# Side-chain chemistry at a nanobody–lysozyme interface

The target is lysozyme from Bacteroidales: MFSYLGRDSLLAAVLSYNVGPYRLKGYGKRPKSRLLKKLESGDRNIYKEYVSFRCYKGKVVPSIERRRKVEFMLLFEE

The starting nanobody, numbered sequentially rather than by an antibody scheme: EVQLVESGGGLVQPGGSLRLSCAASGFTDGSYYESWVRQAPGKGLEWIGRIRSDGNITYNPSLQSLVTISRDNSKNTLYLQMNSLRAEDTATYYCARLNIGRYDLGFYWGQGTTVTVSS

Co-folded model of the target and the binder:
Amino acid sequence: MFSYLGRDSLLAAVLSYNVGPYRLKGYGKRPKSRLLKKLESGDRNIYKEYVSFRCYKGKVVPSIERRRKVEFMLLFEE
Amino acid sequence: EVQLVESGGGLVQPGGSLRLSCAASGFTDGSYYESWVRQAPGKGLEWIGRIRSDGNITYNPSLQSLVTISRDNSKNTLYLQMNSLRAEDTATYYCARLNIGRYDLGFYWGQGTTVTVSS
Repeated sequence: MFSYLGRDSLLAAVLSYNVGPYRLKGYGKRPKSRLLKKLESGDRNIYKEYVSFRCYKGKVVPSIERRRKVEFMLLFEE
Repeated sequence: EVQLVESGGGLVQPGGSLRLSCAASGFTDGSYYESWVRQAPGKGLEWIGRIRSDGNITYNPSLQSLVTISRDNSKNTLYLQMNSLRAEDTATYYCARLNIGRYDLGFYWGQGTTVTVSS
């Protein structure tokens, strides 16, 4: 899973549960997400990347975006 | 079945105090976070603070001197005490809960309670 991410492991796991692991890790032709690349490199400026997981059936959904914002506020350390 | 219900909002004069409640029902035992957030009219969400199921509390530093979060676990109720209220504190206040158990992972959001600070 995402235990190798230390302090970010829970944040990554919650997002993976909500959107599926392939949207984070990549799959076949789908590249690894920018969020996961930043987490693995230690970049702490990840708010925009986390909140970007806000679409349903190809459209931005404001209620999903709001949920991502609150999840980030609950789960992000430092 | 599973619910978060905020209450205690209303009209209050500047300088006043108010305690909001968030009653949680239908949740199973397990690890969680609960949080207060607010949204002023026409503004984005502002995080107030969170409590973890072990009792650890973290505040938004800009609000820490004005608010106190507490929880009565026997009533399954989260509280937000607000003091020295100003017009800028006018907002809808929400509680949110994230269950983080392996078999109980879930995010929940209340309907909100409105606080108006006005002369």

Every structure and outcome described here is a model prediction, not an experimental result.

## 1. D29->S and L105->A

Benchmarked against the starting design, our first template, the D29->S, L105->A variant ranks lower for predicted binding. In the template, L105 in CDR3 rests against target Y17, while D29 in CDR1 makes no lasting contact. The variant cannot be placed reliably on the target. Alanine may be too short to cover the aromatic ring, although the mutations are not tested separately.

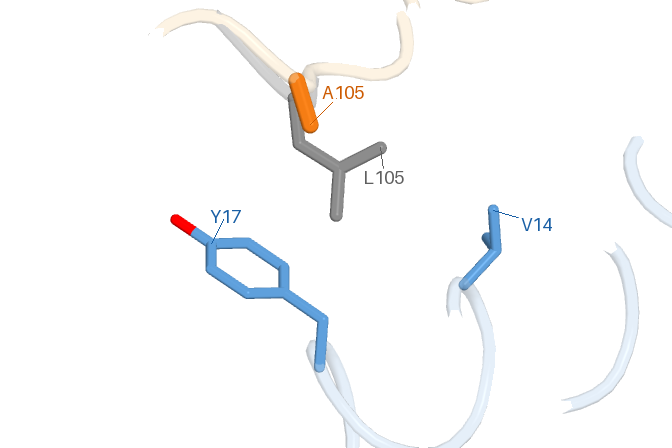
L105->A near target V14 and Y17, with the old side chain gray, the new one orange and target residues blue. These views use one predicted model apiece and draw its polar contacts as dashes; a bond that most other predictions lack is treated as absent in the text.

## 2. L98->F and F107->I

The predicted affinity conferred by L98->F and F107->I trails that of the template. Both CDR3 residues originally lie against helical parts of the target: L98 meets target V14, L74 and L75, and F107 meets target R67 and V70. No dependable pose emerges for the variant. Both replacements remain hydrophobic, which suggests that shape matters as well as nonpolar character.

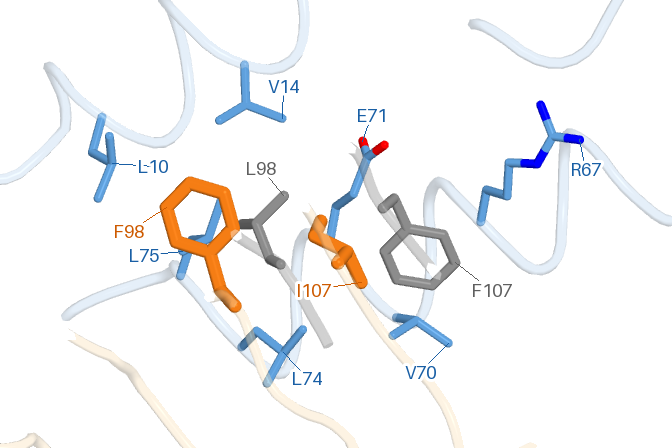
L98->F and F107->I among target L10, V14, R67, V70, E71, L74 and L75.

## 3. D104->Y and L105->Y

With D104->Y and L105->Y, the nanobody is predicted to rank above the template as a binder. Position 104, previously without a steady partner, now lies against target Y17. Position 105 keeps its contact with Y17 and extends across target L10, A13 and V14. The framework also engages: V37 meets target M73, L45 meets target K69, and Q39 hydrogen-bonds to target R66.

Broad aromatic rings plausibly cover this largely nonpolar patch better than aspartate and leucine do. Both mutations enter the template.

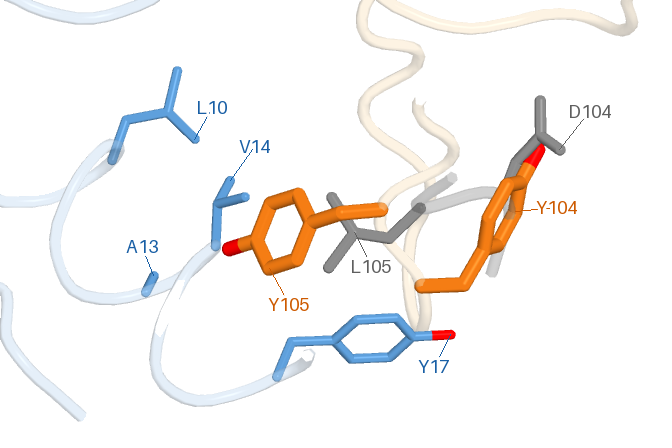
D104->Y and L105->Y beside target L10, A13, V14 and Y17.

## 4. Y33->N and L98->I

Compared with the template, the Y33->N, L98->I variant ranks higher for modelled binding. In CDR1, Y33 leans on target L10, L74 and L75, whereas N33 hydrogen-bonds to the backbone of L74. Position 98 keeps target V14 and L75 but exchanges L10 for L74.

Elsewhere, binder R52 gains a salt bridge to target E77. Binder L45 loses contact with target M73, and hydrogen bonds disappear from binder R50 to the target L74 backbone and from binder Y94 to target R66. A small amide may suit the accessible backbone while isoleucine fits the neighboring nonpolar side chains. The pair is carried forward.

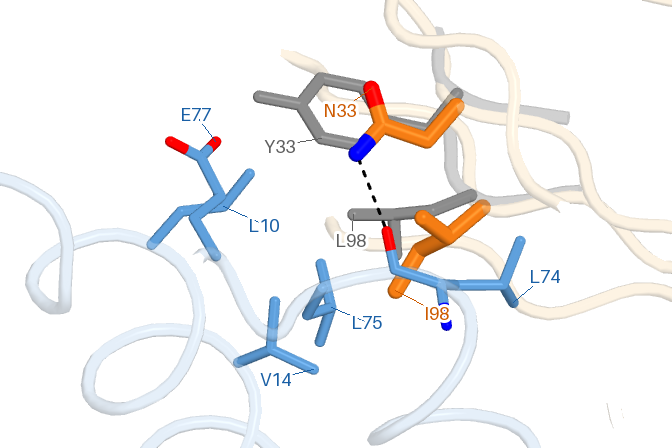
Y33->N and L98->I with target L10, V14, L74, L75 and E77.

## 5. T58->R and I98->L

The computed affinity with T58->R and I98->L falls short of the template's. In CDR2, T58 has no stable contact, and R58 only grazes target E77. Meanwhile, L98 retains target L75 but loses V14 and L74, and binder R50 loses its hydrogen bonds to the backbone of target M73 and F76. Leucine and isoleucine are the same size, so the reduced packing may reflect where the side chain branches.

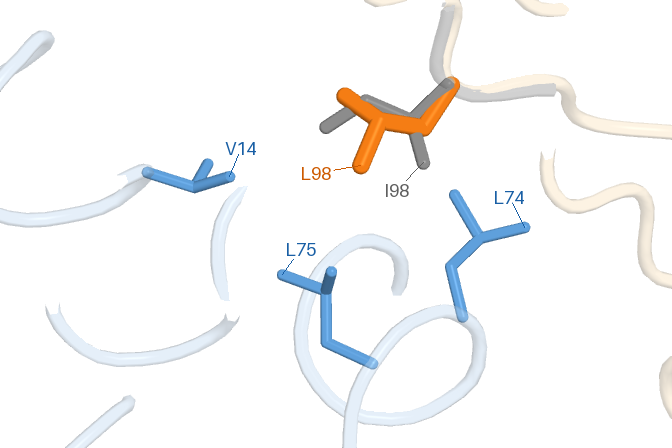
I98->L beside target V14, L74 and L75.

## 6. N33->D and I100->F

With N33->D and I100->F, the design is expected to rank far below the template as a binder. N33 normally bonds to the target L74 backbone, and I100 in CDR3 touches target L10. The variant has no trustworthy pose, so we can only infer causes. Aspartate lacks the amide's hydrogen-bond donor, and phenylalanine may be too bulky beside L10.

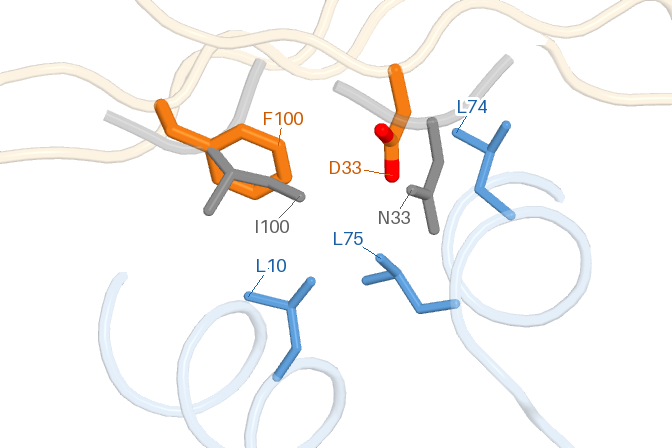
N33->D and I100->F near target L10, L74 and L75.

## 7. R50->E and F107->V

Set against the template, the R50->E, F107->V variant ranks lower for predicted binding. R50 in CDR2 contacts target L74 and bonds to the backbone of M73 and F76, but E50 holds no steady contact. F107 spans target R67, V70, E71 and L74, whereas the smaller V107 reaches only E71 and L75.

Binder N33 and S35 also lose their interactions with target L74, and binder R52 loses its salt bridge. New framework contacts, from L45 to target V70 and M73 and from Y94 to target R66, apparently do not compensate.

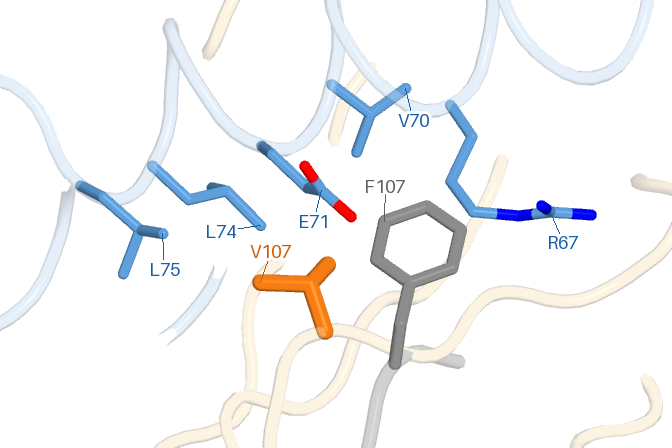
F107->V with target R67, V70, E71, L74 and L75.

## 8. R50->L and F107->Y

The predicted affinity conferred by R50->L and F107->Y exceeds that of the template. L50 gives up arginine's backbone hydrogen bonds but stays against target L74. Y107 covers the same target residues as phenylalanine: R67, V70, E71 and L74.

The contacts alone do not explain the gain. Leucine may avoid the cost of burying a charge, and a hydroxyl may suit the surroundings of target R67 and E71. This variant becomes the template.

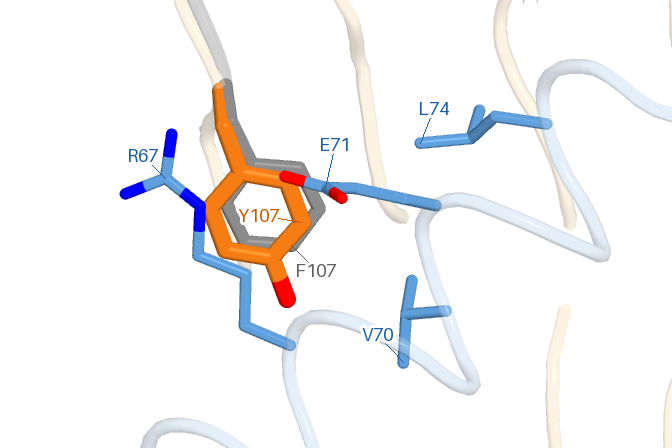
F107->Y against target R67, V70, E71 and L74.

## 9. Y105->L and Y107->F

With Y105->L and Y107->F, the nanobody is predicted to bind far less well than the template. Both mutations restore starting residues, and the variant's placement is uncertain. Y105 covers target L10, A13, V14 and Y17, whereas leucine in the starting design reaches only Y17. Reduced coverage is a plausible cause, perhaps compounded by removing the hydroxyl at binder position 107.

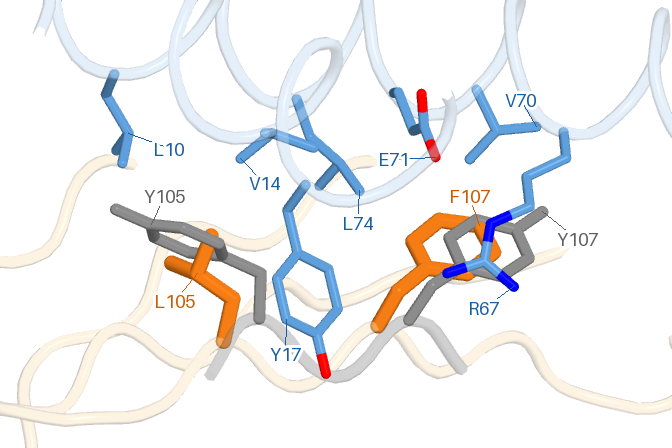
Y105->L and Y107->F with target L10, V14, Y17, R67, V70, E71 and L74.

## 10. R52->K and Y105->G

Benchmarked against the template, the R52->K, Y105->G variant ranks far lower for computed binding. No reliable complex is obtained. R52 in CDR2 only brushes target E77 in this template, and lysine preserves its charge. Glycine, however, removes the entire side chain covering target L10, A13, V14 and Y17 and may loosen CDR3, making it the likelier cause.

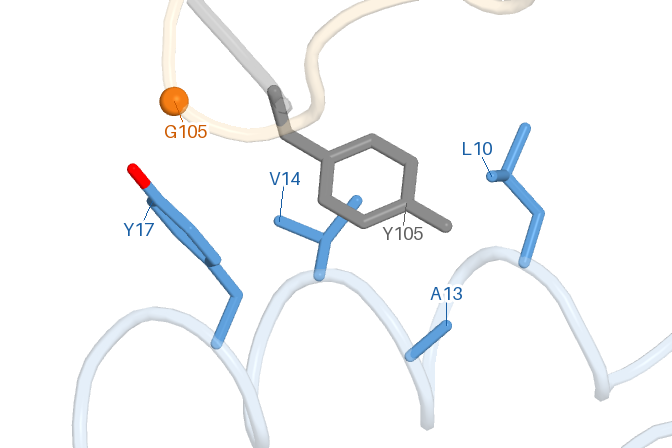
Y105->G beside target L10, A13, V14 and Y17.

## 11. R52->S and I98->L

The modelled affinity with R52->S and I98->L trails the template's by a wide margin. The mutations affect a marginal contact with target E77 and close packing against target V14, L74 and L75, and the resulting pose is unresolved. As in variant 5, leucine at 98 accompanies a decline. This suggests a preference for isoleucine, although a second mutation complicates each comparison.

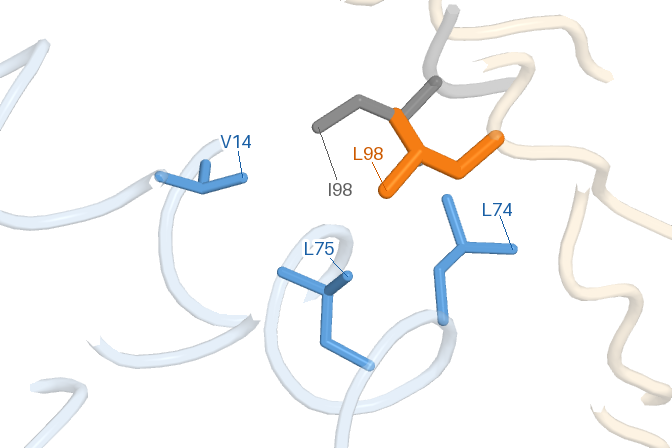
I98->L near target V14, L74 and L75.

## 12. A96->Q and R97->Y

With A96->Q and R97->Y, predicted binding falls far below that of the template. At the base of CDR3, A96 sits against target L74, which R97 touches only lightly. The variant finds no convincing placement. Glutamine may crowd a space suited to a methyl group, while tyrosine could alter how the loop is supported.

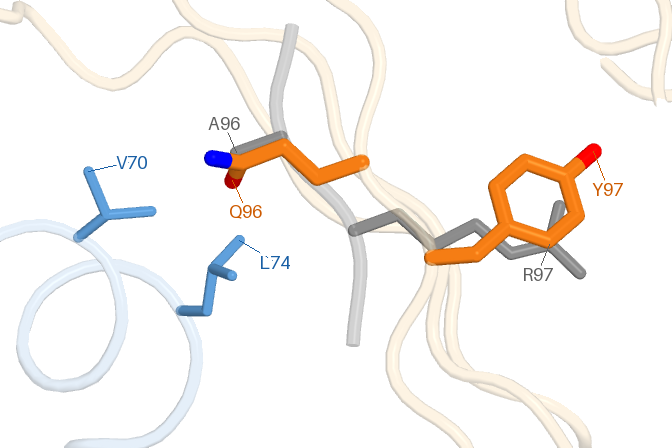
A96->Q and R97->Y near target V70 and L74.

## 13. N33->D and Y105->R

Relative to the template, the N33->D, Y105->R variant ranks far lower for expected binding. Its pose is too uncertain to assign contacts. Both mutations introduce charge: one where binder N33 bonds to the target L74 backbone, the other where binder Y105 covers target L10, A13, V14 and Y17. Neither site offers an obvious countercharge, so burial is probably costly.

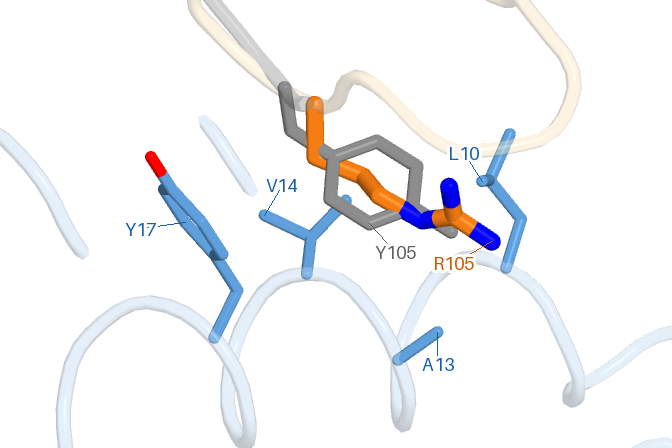
Y105->R beside target L10, A13, V14 and Y17.

## 14. S35->A and Y107->F

The predicted affinity conferred by S35->A and Y107->F is lower than the template's. Position 35 in CDR1 still meets target L74, and position 107 still spans target R67, V70, E71 and L74, so the contacts leave the decline unexplained. Each mutation removes a hydroxyl, suggesting that at least one of these groups is useful.

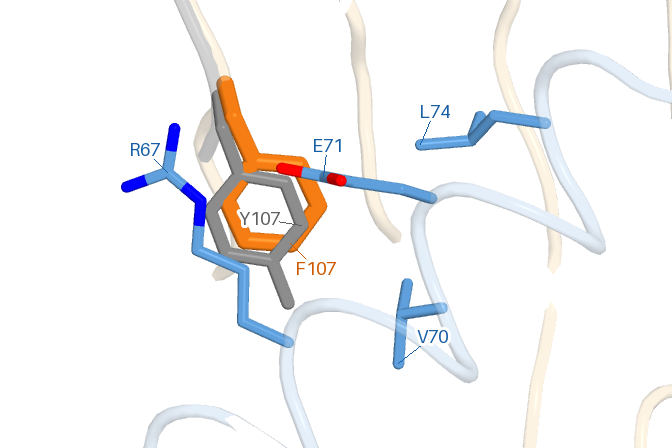
Y107->F against target R67, V70, E71 and L74.

## 15. R97->L and Y103->F

With R97->L and Y103->F, the design is computed to rank far below the template as a binder. Before and after, these CDR3 positions make only glancing contact, 97 with target L74 and 103 with target Y17. The losses appear nearby: binder A96 leaves target L74, and binder Y107 leaves target E71. One or both original residues may therefore help shape the loop that presents other side chains.

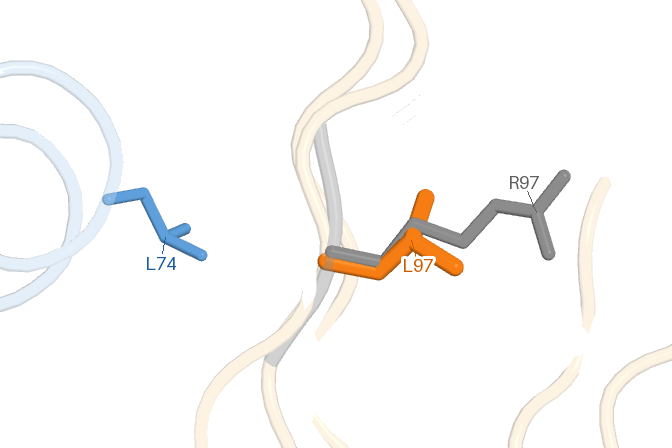
R97->L near target L74.

## 16. N33->L and A96->I

Compared with the template, the N33->L, A96->I variant ranks far lower for predicted binding. Both original residues engage target L74, N33 by a hydrogen bond to its backbone and A96 by packing. The variant has no well-defined pose. Leucine's side chain cannot make that bond, and isoleucine may overfill alanine's space.

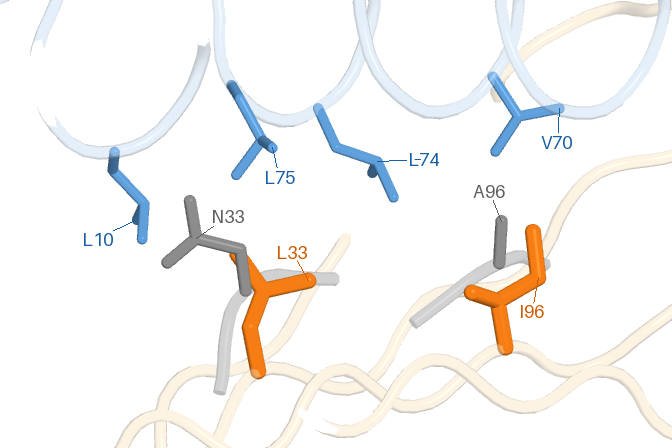
N33->L and A96->I with target L10, V70, L74 and L75.

## 17. L50->F and Y104->H

The expected affinity with L50->F and Y104->H lags far behind the template's. Binder L50 originally rests on target L74, and binder Y104 on target Y17, but the variant cannot be positioned with confidence. Phenylalanine may fit poorly beside L74, while the smaller, more polar histidine may cover Y17 less effectively.

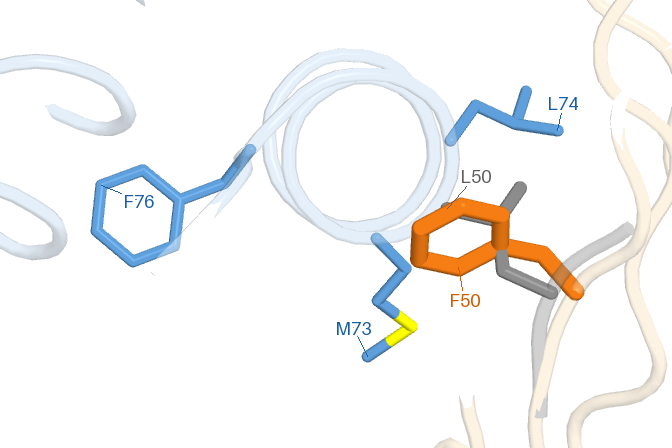
L50->F near target M73, L74 and F76, with the variant laid onto the template's pose.

## What this target wants from a binder

The best design is variant 8, which carries Y33->N, R50->L, L98->I, D104->Y, L105->Y and F107->Y. It ranks far above the start for predicted binding, and its interface is modelled with confidence.

Its sequence is: EVQLVESGGGLVQPGGSLRLSCAASGFTDGSYNESWVRQAPGKGLEWIGLIRSDGNITYNPSLQSLVTISRDNSKNTLYLQMNSLRAEDTATYYCARINIGRYYYGYYWGQGTTVTVSS

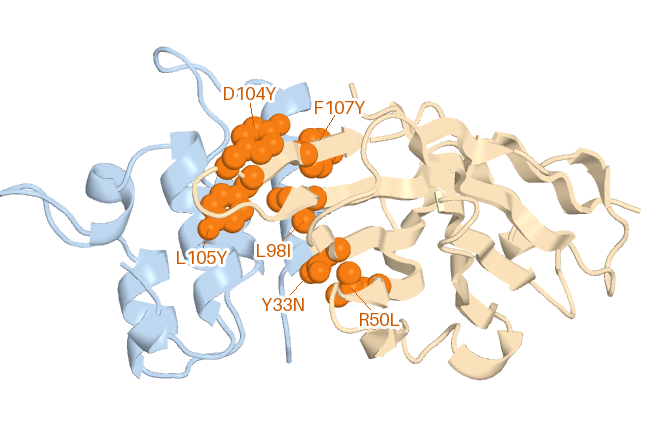
The final complex, with the target pale blue, the binder pale orange and side chains that differ from the start shown as orange spheres.

The predictions favor closely fitted, mostly uncharged side chains over the target's helical surface. Because the mutations come in pairs, individual preferences remain inferences.

On the target patch formed by L10, A13, V14 and Y17, they favor aromatic coverage from binder Y104 and Y105, with I100 alongside. Around target L74, they favor a neutral hydrogen-bonding amide at binder position 33, small residues at 35 and 96, leucine at 50 and isoleucine at 98. Tyrosine is preferred at 107, across target R67, V70, E71 and L74. The framework completes the interface, with V37 and W47 against target M73 and W109 against target R66 and V70.

The predictions argue against shrinking binder positions 104, 105 or 107, placing charge at 33, 50 or 105, and adding bulk to A96, L50, I98 or I100. They also favor keeping binder R97 and Y103, which may support the interface while scarcely touching the target themselves.